# Mutating a nanobody against a MarR-type protein

The target is an HTH marR-type domain-containing protein from Arthrobacter glacialis.

Target sequence: MASAMRVFNAGSDRLRATLAAKLGIGTSEMRAMSFVEEAGMLTPKELSVLMDITTGSMTAMVDRLEAASMLARQPHPTDRRSILLTLTPAGLHATQWADGVFADAIAAVYQYDESRDAAGDAVFLETVGAALNAAALVKQEA

Starting nanobody, numbered sequentially like the target: QVQLVESGGGLVQPGRSLRLSCAASGYDISNVMMAWYRQAPGKQRELVASIIEEDSTYYADSVKGRFTISRDNGKNTVYLQMNSLKPEDTAVYYCNVPFKSYWGQGTQVTVSS

Here is the predicted structure of the unmutated complex.
């Protein structure tokens, strides 16, 4: 299992880096856009926690994404001192393009072996991911 | 030493067409996202169109169906075909790689009767 996980992670990392290069961005920018896409909207503080980076680094990255018209700062609807980060339509198009490349690559595996259960495999991968996240939190508290 | 040089702008009547070109030097645009932006006087620069791959293009709602972005990798050049031009399209047009600061002088497009 551990060796298979390493192969999966290496492939995912390589594809992500290739797609980020094709968008003309770094992997950090691409990860940030993916987090915002999944959440729909995030405060800068929430995003910096998810990415494990400083607030200064977060601000610089958000400035670059906004200048490229990929991300937007919006007023928080209930907290005047806060802002929300959302993807622009162009940013959403870019992340959906990247998601499609991942989806096509994975779908090809299932076309090759029709005996596989894609839905069951997805649940298993999510469960493994949750277990790894829980282990990380335990080690951070130790 | 990266340069992006926009050309093809001009003064045209409403309903006419223009084709903008963006010639790149010092940077290979063949497999990277390219975008066209525009900036009207007193307004913020806005993204107009982008191309990731031949089949992956994005257009702002204000230009969808009228503008077409394309790329000639042999000439290291990106194009913006602008049809059915309106006075609202009047702006300086720029190309860029999103997230890079390779901004050139741009090319002026003026649509007036």
């Amino acid at each position: 299992m551990a060796s298979a996980m390493r192969v999966f992670n290496a492939g995912s990392d390589r594809l992500r880096a290739t797609l980020a290069a094709k968008l003309g961005i770094g992997t950090s920018e691409m990860r940030a856009m993916s987090f915002v896409e999944e959440a729909g909207m995030l405060t800068p503080k929430e995003l910096s926690v998810l990415m494990d980076i400083t607030t200064g680094s977060m601000t610089a990255m958000v400035d670059r994404l906004e200048a490229a018209s990929m991300l937007a700062r919006q007023p928080h609807p209930t907290d005047r001192r806060s802002i929300l980060l959302t993807l622009t339509p162009a940013g959403l198009h870019a992340t959906q393009w990247a998601d499609g490349v991942f989806a096509d690559a994975i779908a090809a595996v299932y076309q090759y072996d029709e005996s596989r259960d894609a839905a069951g495999d997805a649940v298993f991968l999510e469960t493994v991911g949750a277990a790894l996240n829980a282990a990380a939190l335990v080690k951070q508290e130790a | 030493q990266v340069q992006l040089v926009e050309s093809g702008g001009g003064l045209v009547q409403p309903g006419r067409s223009l084709r903008l070109s963006c010639a790149a030097s010092g940077y290979d645009i063949s497999n990277v996202m390219m975008a066209w932006y525009r900036q009207a006087p007193g307004k913020q620069r806005e993204l107009v169109a982008s191309i990731i791959e031949e089949d992956s293009t994005y257009y702002a709602d204000s230009v969808k169906g009228r503008f077409t972005i394309s790329r000639d990798n042999g000439k290291n050049t990106v194009y913006l075909q602008m049809n059915s031009l309106k006075p609202e399209d009047t702006a300086v047009y720029y190309c860029n790689v999103p997230f890079k600061s390779y901004w050139g002088q741009g090319t002026q497009v003026t649509v007036s009767s």

All structures and binding effects here are computed predictions, not measurements.

## CDR1 and CDR2 near target K22 and W97

Problem: Binder M33 touches target L23 and M70 and shares a backbone hydrogen bond with K22. Binder E53 forms a salt bridge with K22 and hydrogen-bonds to W97. What does M33W/E53D do?

Solution: It is predicted to be neutral, so the starting sequence remains the working design. W33 additionally reaches target A90 and A94, while the shorter D53 keeps only the W97 bond. Added packing may offset the lost salt bridge.

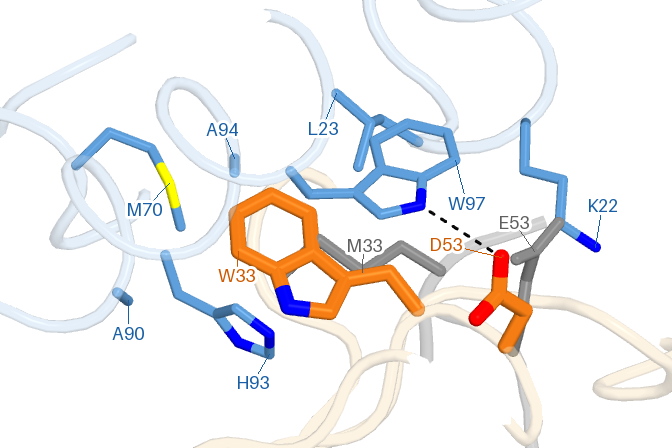
M33W/E53D near target K22, L23, M70 and W97, with old side chains gray, new ones orange and target residues blue. These views use one predicted model apiece and draw its polar contacts as dashes; only those that persist from model to model count as bonds in the text.

Problem: Binder V32 grazes target residues 21–24, and binder E53 engages K22 and W97. How does V32S/E53D fare?

Solution: It is expected to help and becomes the working design. S32 only brushes target K22, D53 keeps the W97 bond, and binder M33 shifts toward target A90 and H93. Several polar contacts disappear, so the gain has no obvious explanation.

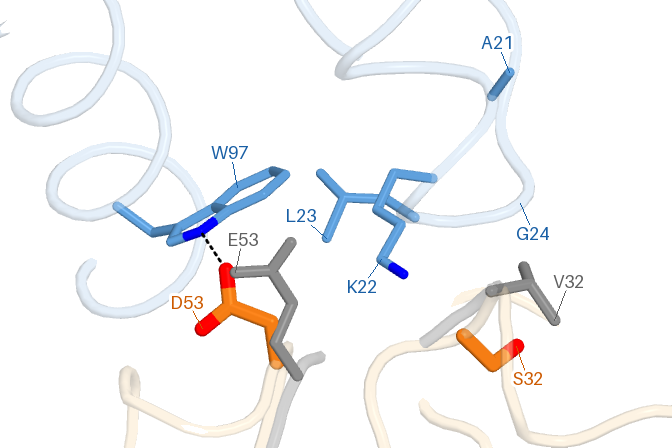
V32S/E53D near target A21, K22, L23, G24 and W97.

## The three CDRs and the target helices

Problem: Binder I52 rests against target L23, H93, A94 and W97. Binder F99 meets the target's L23, I25, M33, M70 and A94. What follows from I52F/F99I?

Solution: The candidate is far inferior by the score and is dropped. It cannot be placed reliably. Both mutations remain hydrophobic, suggesting that shape matters at one or both sites.

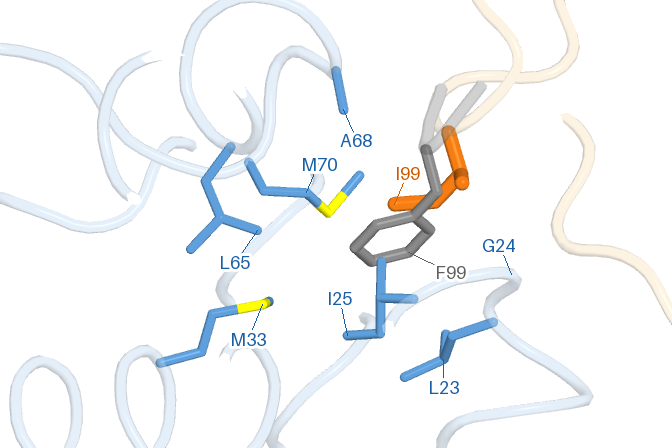
F99I among target L23, I25, M33 and M70.

Problem: Binder Y58 lies against target P89 and H93, and binder S101 hydrogen-bonds to the target's A67 backbone. What about Y58P/S101G?

Solution: It is expected to hurt and is set aside. P58 touches only H93, and G101 has no lasting contact. Either loss could be responsible.

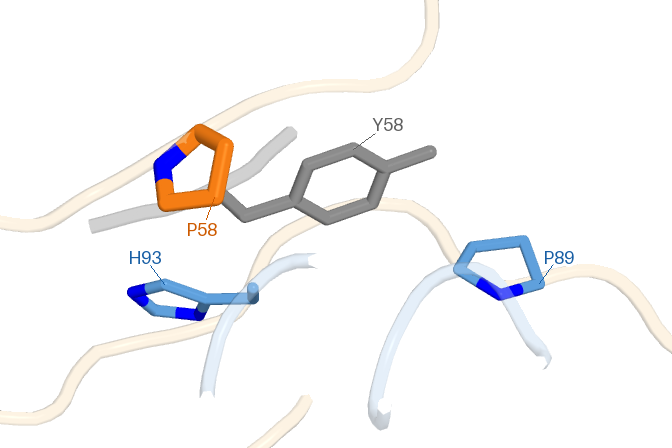
Y58P beside target P89 and H93.

Problem: Binder N31 skims target A21 and K22, while binder M33 contacts A90 and H93. How does N31I/M33N compare?

Solution: It is predicted to be strongly deleterious, and the working design stands. No dependable arrangement emerges. Asparagine may be too short and polar for this largely nonpolar patch, though N31I could contribute.

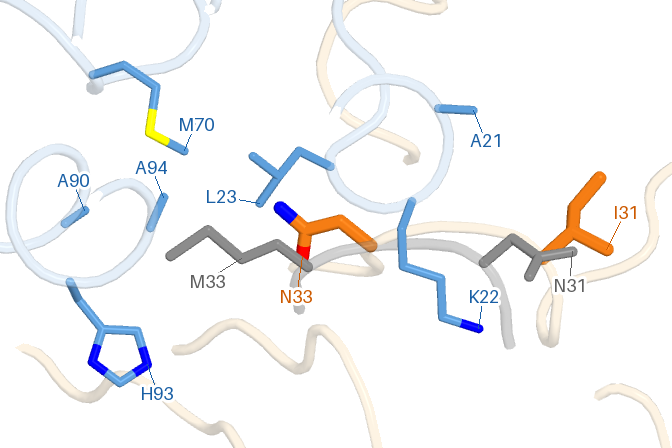
N31I/M33N near target A21, K22, A90 and H93.

Problem: Binder S56 hydrogen-bonds to target H93 and touches W97, and binder M33 still meets A90 and H93. What does M33Y/S56I do?

Solution: It is expected to hurt greatly and is discarded. Its placement is uncertain, so contacts cannot explain why.

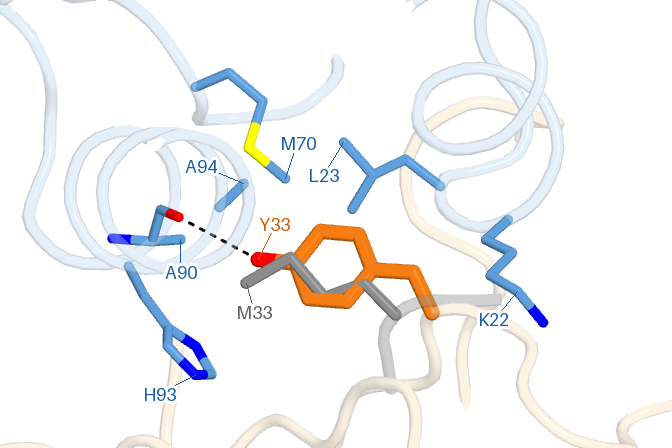
M33Y near target L23, M70, A90 and H93.

## CDR2 along target P89, H93 and W97

Problem: Binder I52 contacts target L23, H93, A94 and W97, and binder Y58 covers P89 and H93. How does I52N/Y58V fare?

Solution: It is inferior by the score and is not kept. The nanobody docks differently, with N52 against target M41 and V58 against G40 and M41. Losing nonpolar bulk may loosen the original fit.

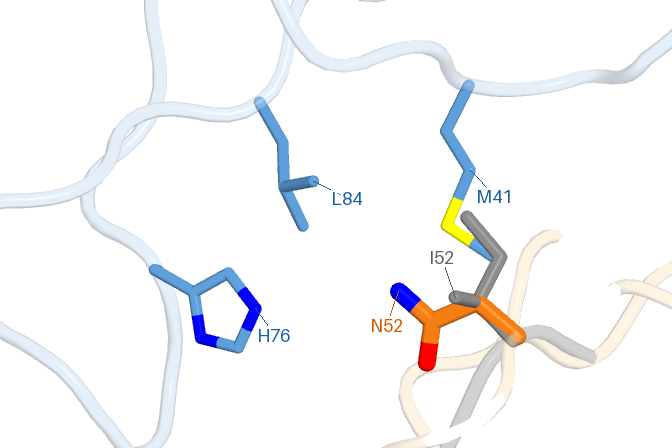
I52N near target M41, H76 and L84, with the old binder overlaid on the new pose.

Problem: Binder I52 and S56 both contact target H93 and W97. What is the effect of I52T/S56I?

Solution: The prediction is neutral, leaving the working design in place. The nanobody moves, with I56 against target M41, H76 and P77, and T52 grazing M41. This therefore says little about tolerance at the original site.

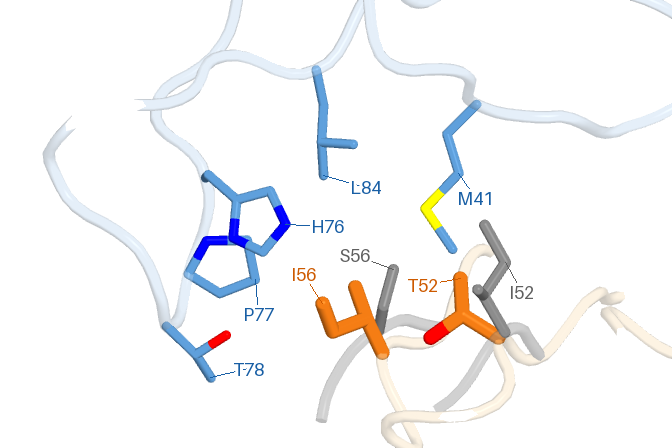
I52T/S56I near target M41, H76 and P77, with the old binder overlaid on the new pose.

## CDR1 and CDR3 around target M70

Problem: Binder M33 touches target A90 and H93, and binder S101 bonds to the A67 backbone. How does M33W/S101G compare?

Solution: It is predicted to be beneficial and becomes the working design, retaining V32S/E53D. W33 spans target L23, M70, A90 and A94, while G101 makes no persistent contact. Binder F99 gains target A68 but leaves target L23 and M33. The broad indole ring plausibly fills the nonpolar patch, although neither mutation is tested alone.

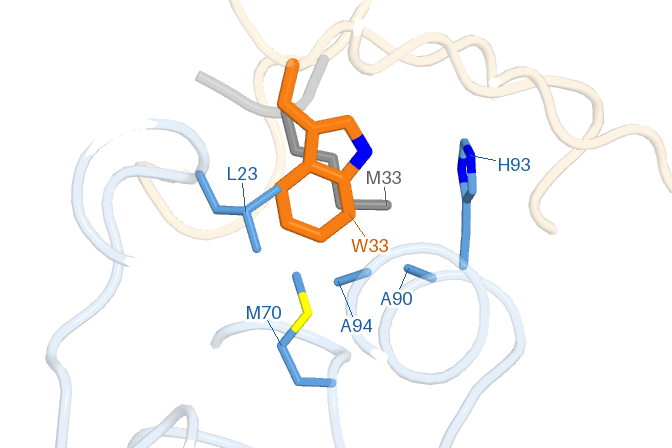
M33W among target L23, M70, A90, H93 and A94.

## CDR2 at target H93, with neighboring CDR3

Problem: Binder S50 sits against target H93 and hydrogen-bonds to it, while binder T57 scarcely reaches it. What does S50Q/T57H do?

Solution: It is far inferior by the score and is dropped. The complex is poorly defined, perhaps because larger side chains crowd H93.

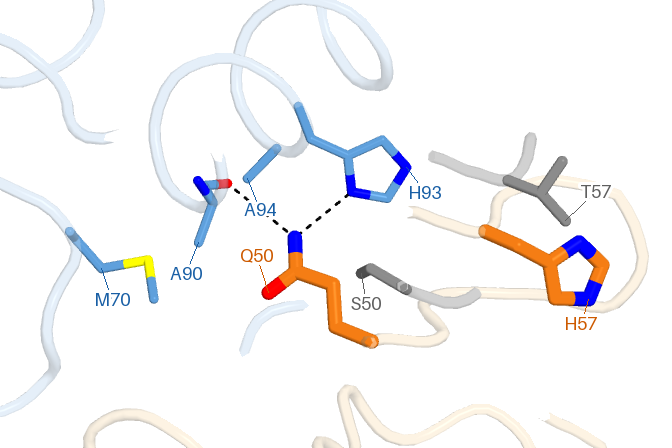
S50Q/T57H near target M70, A90, H93 and A94.

Problem: Binder S56 bonds to target H93 and touches W97, and binder Y58 meets P89 and H93. What about S56V/Y58T?

Solution: It is expected to hurt greatly and is not adopted. V56 still touches W97 and bonds to H93 through its backbone, while T58 loses P89. Binder D53 gains a salt bridge with target K22, but losing the serine hydroxyl or the aromatic ring may outweigh this.

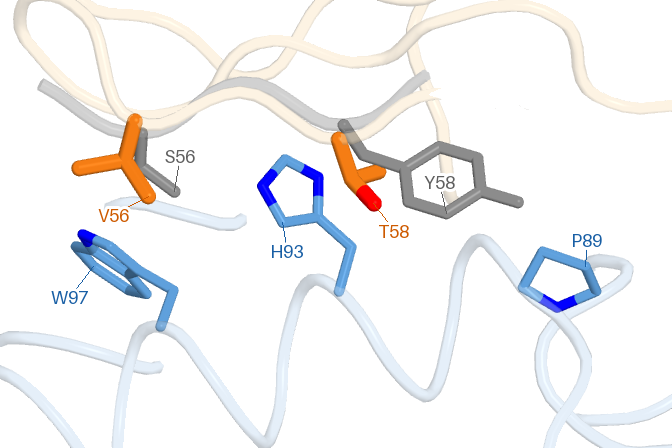
S56V/Y58T beside target P89, H93 and W97.

Problem: Binder S50 and Y58 both engage target H93, and Y58 also covers P89. How does S50E/Y58S fare?

Solution: Predicted to be strongly deleterious, it is discarded. No trustworthy docking results. Burying a charge or removing the ring could each be costly.

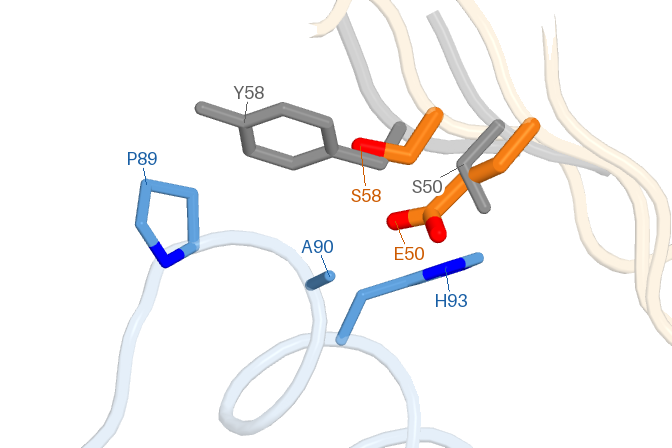
S50E/Y58S near target P89, A90 and H93.

Problem: Binder S56 contacts target H93 and W97, while binder P98 lightly brushes L23 and M70. What follows from S56W/P98S?

Solution: The working design stays, being far superior by the score. The candidate finds no reliable position. Tryptophan may be too bulky here, or losing proline may loosen CDR3.

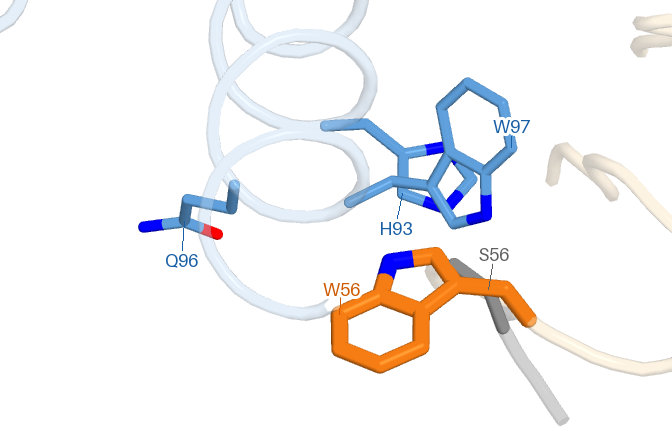
S56W near target H93, Q96 and W97.

Problem: S56V/P98V replaces the same binder residues, the serine bonded to target H93 and the proline near L23 and M70. What happens?

Solution: It is expected to hurt greatly and is set aside, with its placement unresolved. Both pairs remove the hydroxyl and the rigid proline, so either loss may matter.

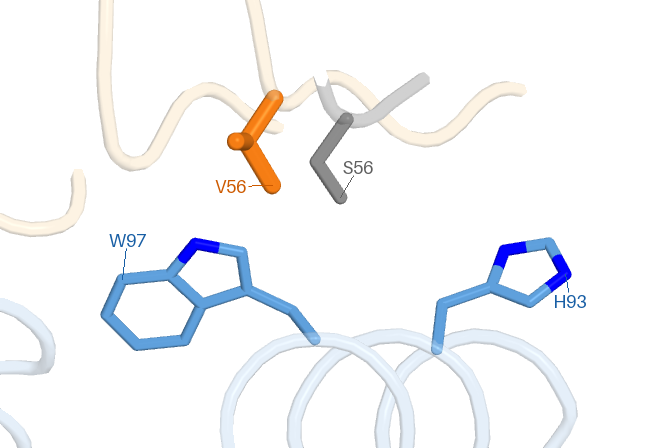
S56V beside target H93 and W97.

Problem: Binder S50 and D53 hydrogen-bond to target H93 and W97, respectively. How does S50N/D53T compare?

Solution: It is predicted to be strongly deleterious and is dropped. No convincing complex forms in the model. Although polar, the replacements may lack the geometry for those bonds.

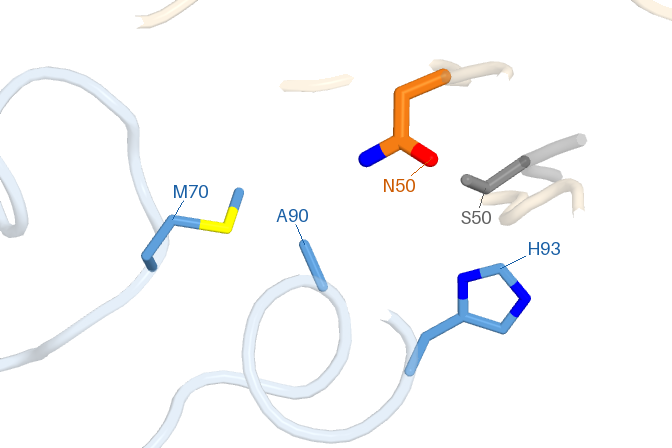
S50N near target M70, A90 and H93.

Problem: Binder F99 nestles against target G24, I25, A68 and M70, and binder S50 bonds to H93. What does S50N/F99K do?

Solution: It is far inferior by the score and is not kept. Its docking is uncertain. Lysine probably suits this nonpolar patch poorly, but S50N, shared with the previous candidate, might suffice to explain the result.

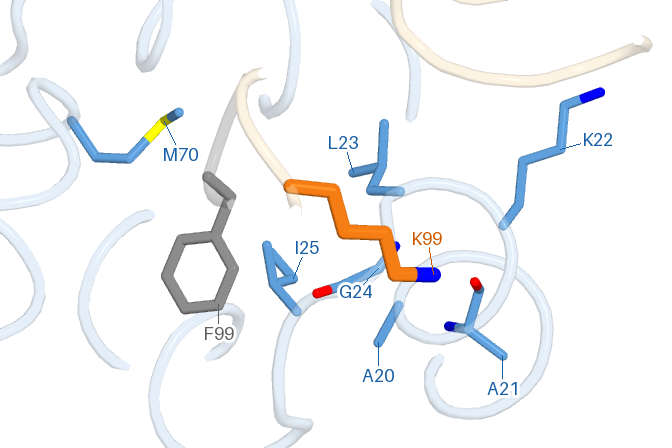
F99K overlaid on the earlier design's pose, near target L23, G24, I25 and M70.

Problem: Binder I51 grazes target H93, while binder S56 bonds to H93 and touches W97. How does I51L/S56P fare?

Solution: It is expected to hurt, so the working design holds. L51 remains marginal, and P56 keeps W97 but loses the H93 bond, a plausible cause.

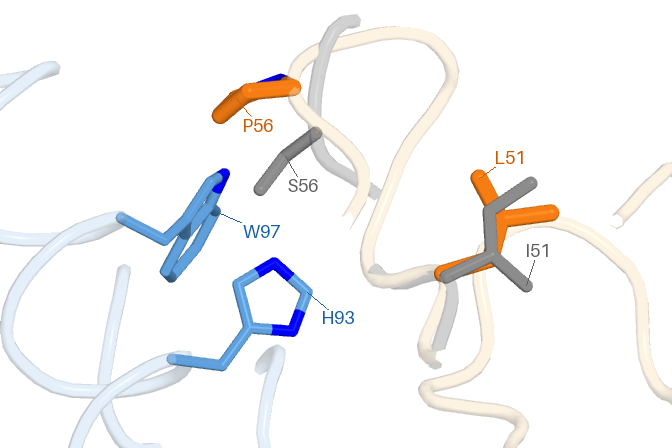
I51L/S56P beside target H93 and W97.

## The whole interface

The best design is V32S/M33W/E53D/S101G. It is far superior to the start by the score, and its interface is predicted with moderate confidence.

Final sequence: QVQLVESGGGLVQPGRSLRLSCAASGYDISNSWMAWYRQAPGKQRELVASIIDEDSTYYADSVKGRFTISRDNGKNTVYLQMNSLKPEDTAVYYCNVPFKGYWGQGTQVTVSS

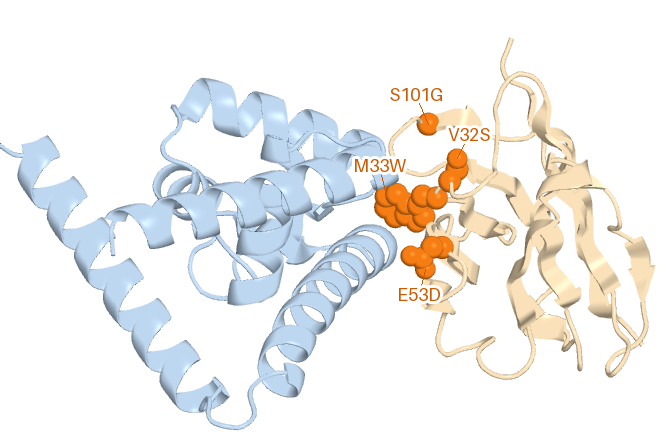
The final complex, with the target pale blue, the binder pale orange and the mutated side chains as orange spheres.

Because mutations come in pairs, preferences at single positions are inferences. The predictions favor large nonpolar side chains around target M70: binder W33 toward L23, A90 and A94, and binder F99 toward I25 and A68. Along the target helix from P89 to W97, they favor hydrophobic L47 and I52 and aromatic Y58 on the binder. Small serines at binder positions 50 and 56 supply hydrogen bonds to target H93, and binder D53 supplies one to W97.

At this site, the predictions disfavor enlarging binder position 50, replacing S56, removing the rings at 58 or 99, and swapping I52 for an aromatic or polar residue.